# Reworking a helical minibinder against ComEA

The target is competence protein ComEA from Actinomycetes, possibly a single domain of it: MVHVLGSVREPGIVEVRPGDRVMDAIAEAGGALETADLGGVNLARALVDGEQLYVPAVGEVVPGGPAGAAGPGGAAPGGAAGSGGAGPPSAAGGLVDLNAADAATLETLPGVGPALAARIIAWREQNGPFRAVDELLAVSGIGEKTLAGFRDQVTV

The starting binder has 70 residues: SPRRAEFRRTAFRLRRRMRRYPRGSPRWRALRDIYIEYMRQLERAGEELSAEDRYFLAYARRTAEAERRQ

Predicted complex (target, then binder):
Amino acid sequence: MVHVLGSVREPGIVEVRPGDRVMDAIAEAGGALETADLGGVNLARALVDGEQLYVPAVGEVVPGGPAGAAGPGGAAPGGAAGSGGAGPPSAAGGLVDLNAADAATLETLPGVGPALAARIIAWREQNGPFRAVDELLAVSGIGEKTLAGFRDQVTV
Amino acid sequence: SPRRAEFRRTAFRLRRRMRRYPRGSPRWRALRDIYIEYMRQLERAGEELSAEDRYFLAYARRTAEAERRQ
């Protein structure tokens, strides 16, 4: 159980499961208020049973609180250098997210060229994010054999 | 940068967590709204969103707008 306080819609004690994170507790508490400072809390942090989770408001000073984990990253080096964005982000874990990948990323998949990548993007723009990898079969030019060739390299 | 990698990991986990729930369900909508606000705060802080997040944010905003028109 976790006690959720602060800028959430339904403050109170929420039931959590193993592997649940701060984002799950906030969602269980009805979601964050529009005033919530989501940079002031680590949304990806795993929950500890019995902890108190405080969601600060934007502009609220919390003694010893996180100093905007997202804030200072806006410094010029990332944008100006142009190389920082190319660094290997570990977030993808080597899998291609079909719902967020751009055309260049999709083209890294075996059997996927520029035309097929464009069709994948067009399909999800028309139909919404893929809910399963098998939905790729609905995309013109992707058959069972093509999908089998990269199924292990993608996620939804 | 380590901070940018952290933001992208958090965004990725939010997108993945949403898929655990039926599209349009209360939990899905709550996570979507958290995602939208997280991305908005990152943009306001000057962070460059990944191509993946730019696409998904546009989709998430469209679903939120459609709900409001109901």

The binder's first two helices cover a hydrophobic patch formed by the target's Met23, Ile26, Ala27, Leu38 and Leu43, bordered by Arg21, Asp24 and Glu28. Its first and third helices also reach the target's C-terminal region, around Asp97, Ala100 and Arg124.

All structures and binding outcomes here come from computation, and none has been measured. Each step makes replacements in the reference, the best design up to that point.

## Step 1: R19M and R62H

Binder Arg19 forms a salt bridge with target Asp97, and both packs against Val156 and hydrogen-bonds to its backbone. Binder Arg62 only grazes target Glu125. The variant looks, in prediction, neither better nor worse than the reference, which stays.

Neither new residue holds a contact, the pose moves, and binder Arg15 also loses its bridge to Asp97. These polar links apparently contribute little.

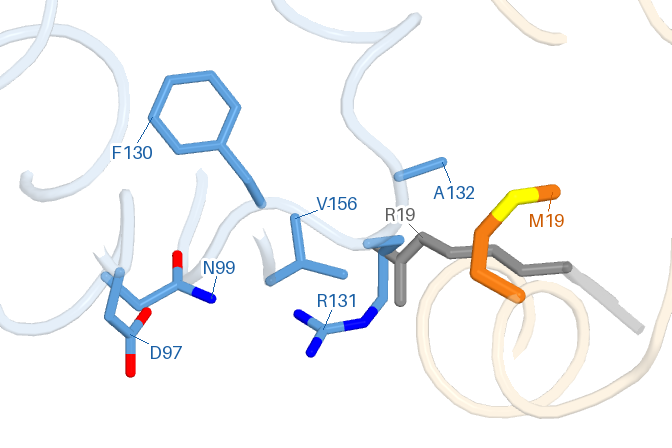
R19M near target Asp97 and Val156, with the old side chain gray, the new one orange and target residues blue. In every panel, a dashed line is a polar contact in that particular model; some don't hold up in repeat predictions, and the text doesn't count them.

## Step 2: L31Y and L42R

Binder Leu31 rests on target Ala27, while binder Leu42 has no lasting contact. The pair is predicted to make the binder bind better, and both replacements are carried forward.

Tyr31 keeps the Ala27 contact and hydrogen-bonds to target Glu28, while Arg42 stays off the target. A ring tipped with a hydroxyl plausibly suits this boundary between nonpolar and acidic surface, though the pose shifts and neither replacement is tested alone.

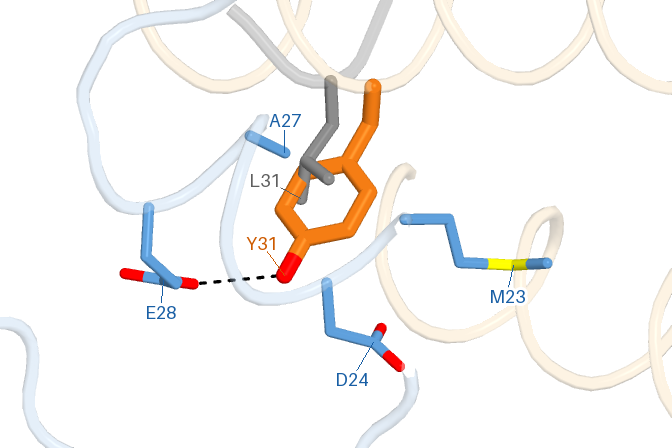
L31Y beside target Met23, Asp24, Ala27 and Glu28.

## Step 3: E37L

Binder Glu37 lies against target Leu38 and Leu43. The computed verdict is improved binding, and this variant becomes the reference.

Leu37 packs on target Ala36 and Leu38, and in the adjusted pose binder Thr10 returns to target Leu43. Here the credit belongs to a single replacement. The likely reason is that holding a carboxylate against hydrocarbon costs it hydration, whereas leucine benefits from being covered.

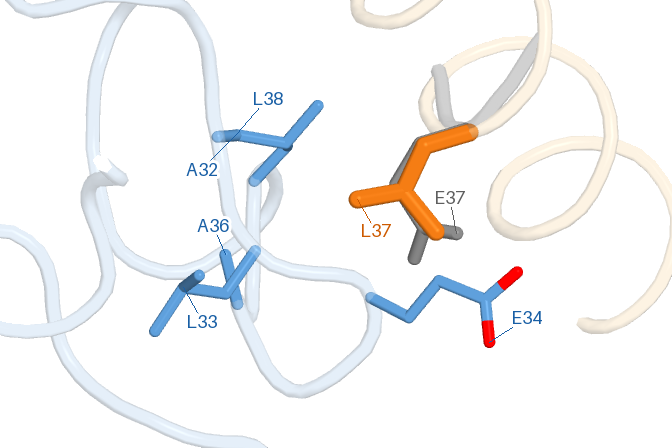
E37L near target Ala36 and Leu38, with the old binder laid onto the new pose.

## Step 4: R17W and L37V

Binder Arg17 makes a salt bridge to target Asp24, close to the like charge of Arg21. Binder Leu37 sits on target Ala36 and Leu38. With both replacements installed, the binder is expected to be far inferior, and the reference stands.

No reliable pose emerges, so there are no contacts to interpret. Tryptophan cannot make the salt bridge, and valine is shorter and less comfortable in a helix than leucine; either could matter.

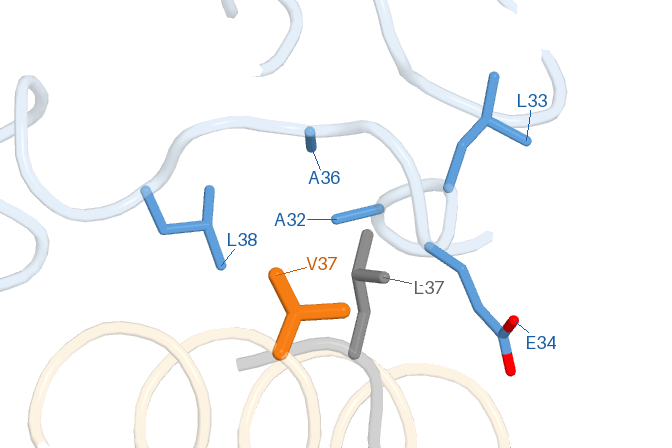
L37V near target Ala36 and Leu38.

## Step 5: F12L and L14A

Binder Phe12 has no steady partner at this stage, while binder Leu14 packs against target Met23. The prediction is sharply reduced binding, so both replacements are dropped.

The complex has no dependable pose. Leu14 is the natural suspect, since alanine would leave much of its space beside the methionine empty, but the pair does not separate the effects.

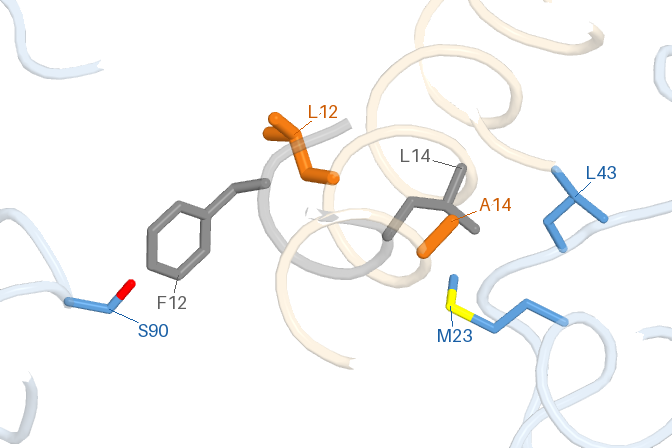
L14A and F12L with target Met23, Leu43 and Ser90, the variant laid onto the earlier pose.

## Step 6: L37F and Y38H

Binder Leu37 and Tyr38 both touch target Leu38, with the former also reaching Ala36 and the latter Leu43. The modelled variant looks like a worse binder than the reference and is set aside.

Phe37 spreads across target Leu38, Gly39 and Leu43, but His38 makes no stable contact and binder Thr10 slips off Leu43. The smaller, more polar histidine probably covers these leucines poorly, although phenylalanine may also push the helix out of place.

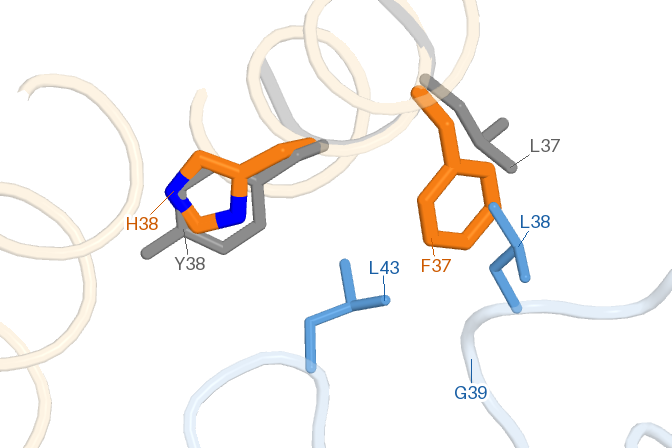
L37F and Y38H by target Leu38, Gly39 and Leu43, with the old binder superposed on the new pose.

## Step 7: E52F

Binder Glu52 lies along target Ala100 to Asp102, hydrogen-bonding to the backbone of Asp102 while sitting near its negative charge. The replacement is predicted to make no real difference to binding and is not kept.

Phe52 packs on target Asn99, Ala100 and Arg124. New packing and relief from repulsion may offset the lost hydrogen bond, or this part of the third helix may simply matter little.

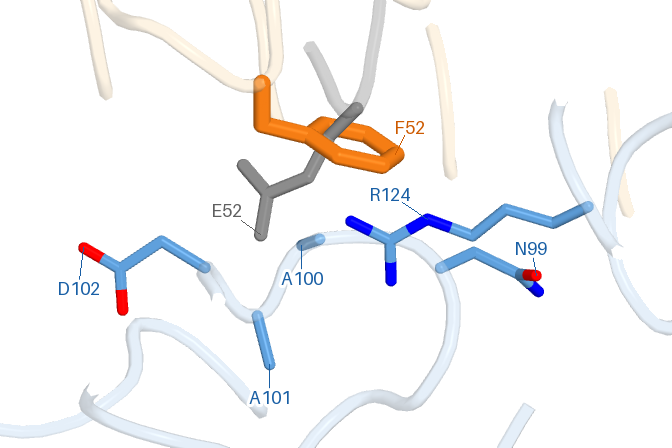
E52F among target Asn99, Ala100, Asp102 and Arg124.

## Step 8: L37H and E52L

Binder Leu37 covers target Ala36 and Leu38, and binder Glu52 lies against target Ala100 to Asp102. The computed result is much poorer binding, leaving the reference unchanged.

His37 touches only Leu38, and Leu52 has no steady partner. As the pose moves, binder Tyr38 loses target Leu38 and binder Thr10 loses Leu43. Since position 52 tolerated phenylalanine, a polar ring on the hydrophobic patch is the likelier culprit.

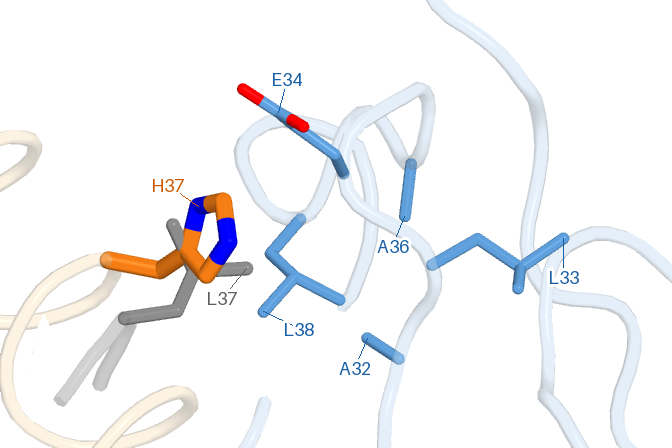
L37H near target Ala36 and Leu38.

## Step 9: E6F and A30G

Binder Glu6 just brushes target Asn42, and binder Ala30 packs on target Ala27. With these replacements the binder is expected to be inferior, and neither is retained.

Phe6 likewise only brushes Asn42, while Gly30 gives up Ala27 and hardly reaches target Gly31. Glycine removes a packing methyl group and tends to destabilize helices, which could explain the decline, though Phe6 may share the blame.

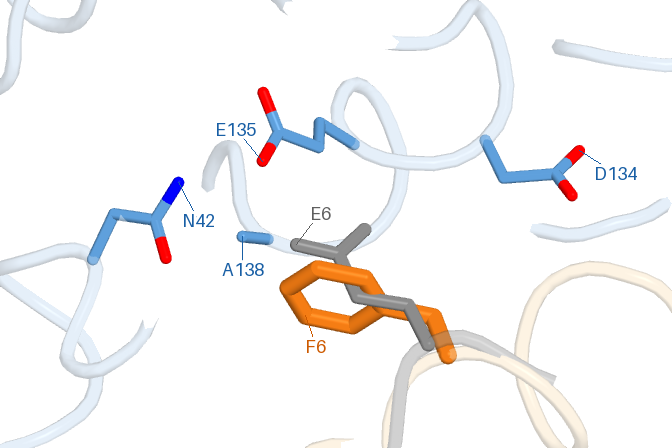
E6F with target Asn42, Asp134, Glu135 and Ala138, the old binder laid onto the new pose.

## Step 10: E6M, R13L and Y55R

Binder Glu6 grazes target Asn42. Binder Arg13 packs on target Met23 and Arg21, bringing positive charges together. Binder Tyr55 lies on target Arg124 and Glu125, hydrogen-bonding to the latter's backbone. The prediction is enhanced binding, and all three replacements enter the reference.

Leu13 packs on target Arg21, Met23 and Ala44, while Met6 and Arg55 make only glancing contacts. Removing repulsion while keeping nonpolar packing makes R13L the most appealing explanation, but it is not isolated, and the shifted pose brings binder Arg9 near Arg21.

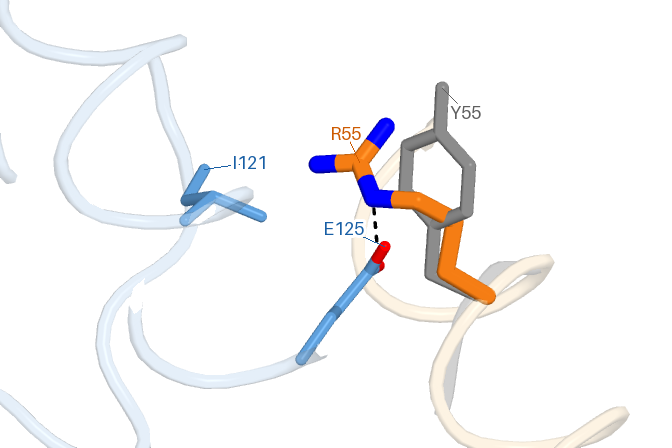
Y55R near target Ile121 and Glu125, with the old binder superposed on the new pose.

## Step 11: L13R and R17Y

Binder Leu13 sits on target Arg21, Met23 and Ala44, and binder Arg17 pairs with target Asp24. In prediction this variant looks far worse than the reference, which stays.

Arg13 again crowds the charge of Arg21 and misses Ala44. Tyr17 touches Asp24 but cannot form a salt bridge. Both changes plausibly hurt, and as in step 4, an aromatic at position 17 accompanies a large loss.

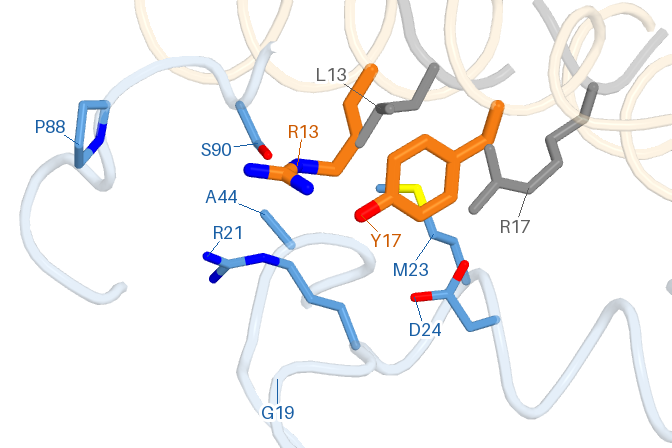
L13R and R17Y around target Arg21, Met23, Asp24 and Ala44.

## Step 12: R8N and F12L

Binder Arg8 has no lasting contact, and binder Phe12 now rests on target Ala100. The pair is predicted to leave binding much as it was and is not adopted.

Neither Asn8 nor Leu12 engages the target steadily. Phe12 therefore seems dispensable, which strengthens the case against L14A in step 5, although the reference has changed since then.

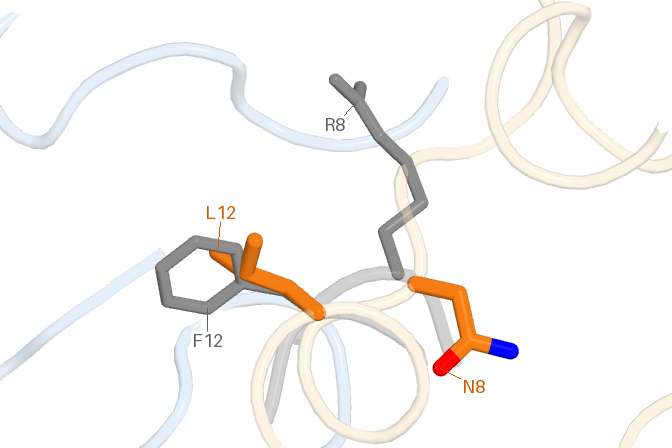
F12L and R8N, with the old binder laid onto the new pose and no target residue close enough to draw.

## Step 13: R20K and Y31F

Binder Arg20 lies near the like charge of the target's own Arg17. Binder Tyr31 now hydrogen-bonds to target Asp24 and packs on Asp24 and Ala27. The computed verdict is binding essentially unaffected, so the reference stands.

Lys20 has no steady contact, and Phe31 packs on target Met23, Asp24 and Ala27. Losing the hydroxyl has no evident cost, suggesting that the ring does most of the work.

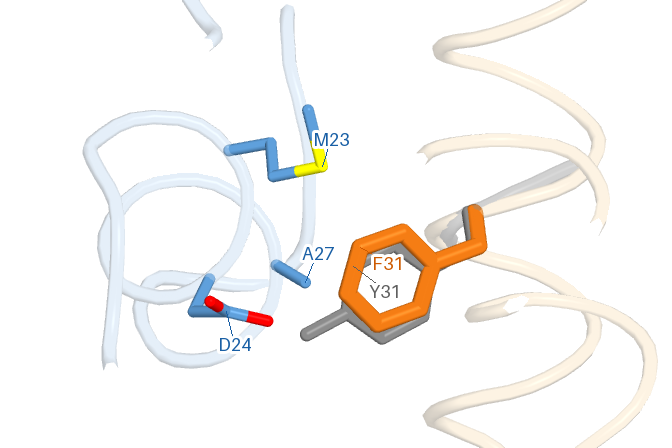
Y31F against target Met23, Asp24 and Ala27, with the old binder superposed on the new pose.

## Step 14: R8L and R15H

Neither Arg8 nor Arg15 of the binder holds a contact in the reference. With both replaced, the binder is expected to be about equivalent, and the variant is passed over.

Leu8 meets target Gly93, while His15 remains unengaged. The pose shifts, bringing binder Met6 onto target Ala104 and Thr108 and binder Arg9 onto Val96. These added contacts bring no clear gain.

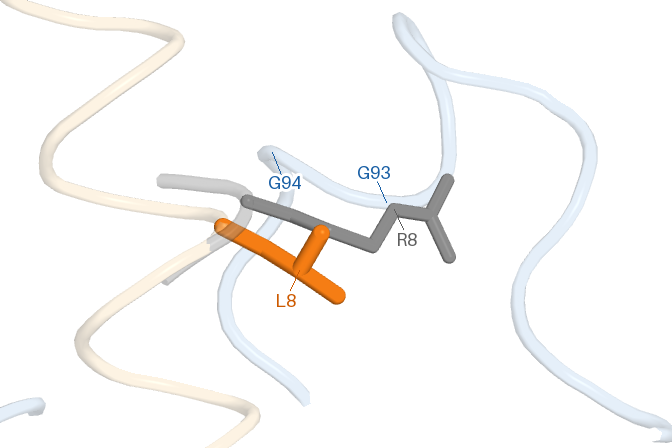
R8L beside target Gly93 and Gly94, with the old binder laid onto the new pose.

## Step 15: L37A and A60L

Binder Leu37 now packs on target Glu34 and Leu38, while binder Ala60 has no steady partner. The prediction is reduced binding, and both replacements are discarded.

Ala37 scarcely reaches Leu38, and Leu60 does not engage the target. Alanine is probably too short to cover this surface, though an indirect effect of Leu60 cannot be excluded.

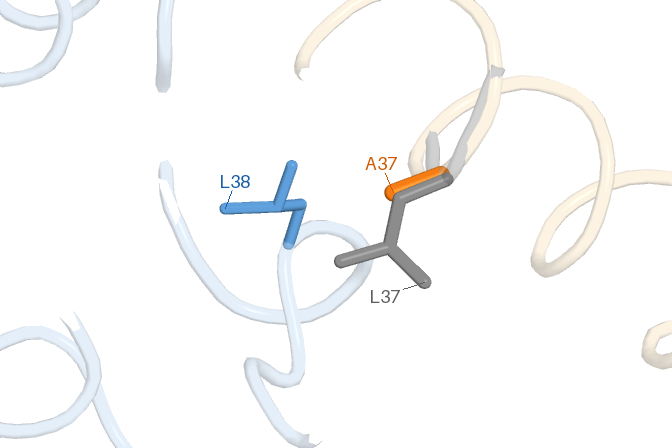
L37A by target Leu38, with the old binder superposed on the new pose.

## Step 16: R16N and E52D

Binder Arg16 forms a salt bridge with target Asp97, and binder Glu52 now forms one with target Arg124. The modelled variant looks no better or worse than the reference, which is retained.

Both bridges disappear, with no steady contact from Asn16 or Asp52. As in step 1, charge pairs on this side seem expendable, perhaps because water competes well for them.

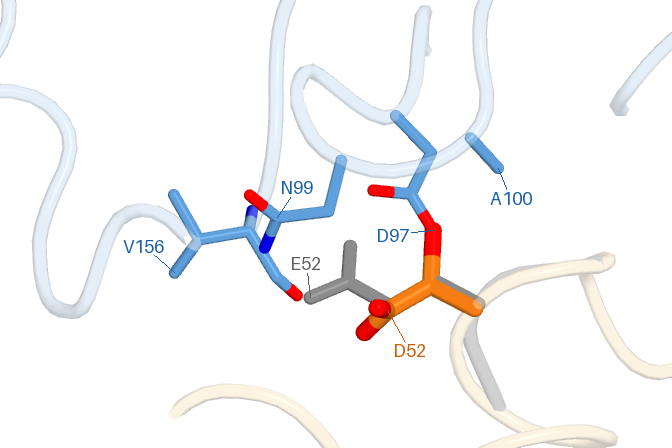
E52D with target Asp97, Asn99, Ala100 and Val156, the old binder laid onto the new pose.

## Step 17: F12Y and Y31R

Binder Phe12 touches target Ala100, while binder Tyr31 covers target Asp24 and Ala27 and hydrogen-bonds to Asp24. The pair is predicted to make the binder bind worse and is not kept.

Tyr12 has no stable contact. Arg31 gains salt bridges to target Asp24 and Glu28, but binder Leu13 leaves target Met23 and binder Arg17 stops packing on Asp24. Given the earlier tolerance at position 12, the likelier reading is that charge pairing cannot substitute for a ring at 31.

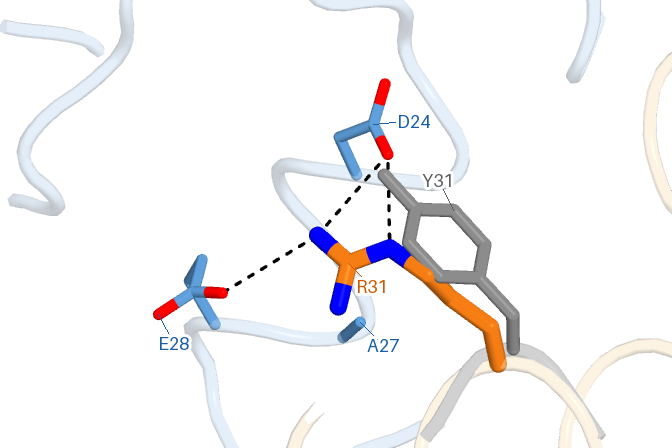
Y31R among target Asp24, Ala27 and Glu28, with the old binder superposed on the new pose.

## Step 18: R8L and D33N

Neither Arg8 nor Asp33 of the binder has a steady partner on the target. The computed outcome is improved binding, and both replacements are carried forward.

Leu8 skims target Ser90 and Gly94, and Asn33 hydrogen-bonds to the backbone of target Ala32. An amide can donate a hydrogen bond where a carboxylate cannot, and it removes negative charge near an acidic loop. R8L brought no gain alongside R15H, which points toward D33N without isolating it.

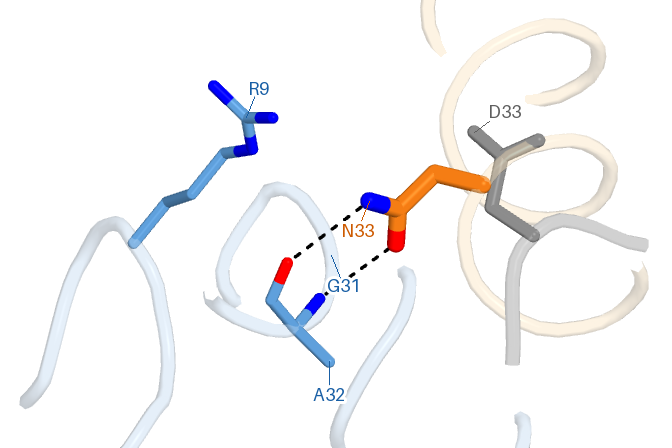
D33N near target Arg9, Gly31 and Ala32.

## Step 19: R9L and R16Q

Binder Arg9, though near target Arg21, packs on Val96 and Gln153 and hydrogen-bonds to Thr108 and Gln153. Binder Arg16 only grazes target Asp152 and Gln153. With these replacements the binder is expected to be inferior, so the reference stays.

Neither Leu9 nor Gln16 keeps a contact, and the pose moves. Position 16 tolerated asparagine earlier, so losing the reach and hydrogen bonds of Arg9 is the probable cause.

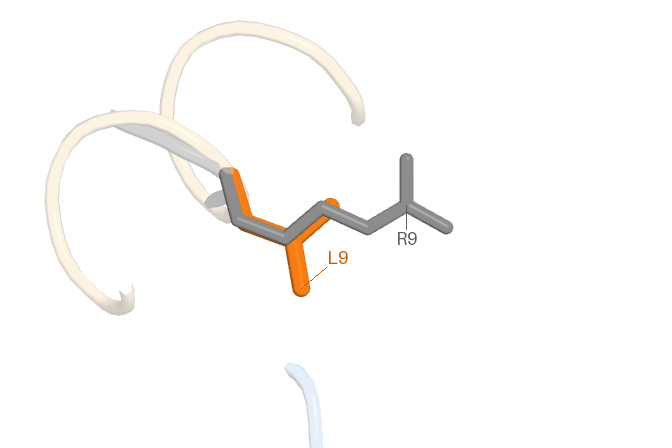
R9L, with the old binder laid onto the new pose and no target residue near enough to draw.

## What this target wants from a binder

The best design overall is the one from step 18: SPRRAMFLRTAFLLRRRMRRYPRGSPRWRAYRNIYILYMRQRERAGEELSAEDRRFLAYARRTAEAERRQ

It carries E6M, R8L, R13L, L31Y, D33N, E37L, L42R and Y55R. It is predicted to bind far better than the starting design, through a confidently modelled interface made by its first two helices.

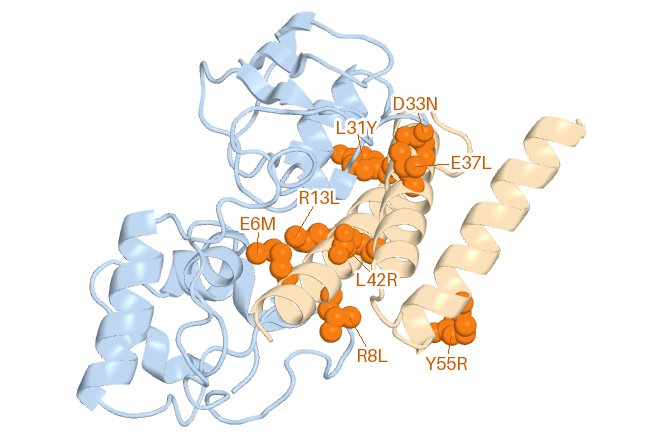
The final complex, with the target pale blue, the binder pale orange and side chains that differ from the start as orange spheres.

The predictions favor close nonpolar coverage of the target's Met23, Ala27, Leu38 and Leu43. On the binder, that means leucines at 13 and 14 against Met23, Ala30 and an aromatic at 31 against Ala27, and Leu37 and Tyr38 over the target's leucines. Binder Thr10 and Ile34, never varied, complete this surface. Leucine over glutamate at 37 is the only gain isolated by a single replacement; the other preferences are inferred from combinations.

Around that patch, the predictions favor polar side chains with specific partners: binder Arg17 for target Asp24, Asn33 for the backbone of target Ala32, and Arg9 for target Thr108 and Gln153. Binder positions 12, 16, 19 and 52 appear more forgiving.

They argue against negative charge at binder position 37, arginine at 13 or 31, aromatics at 17, histidine over the target's leucines, and trimming the side chains at 14, 30 or 37. Extra salt bridges are not expected to make up for disturbed packing on the hydrophobic patch.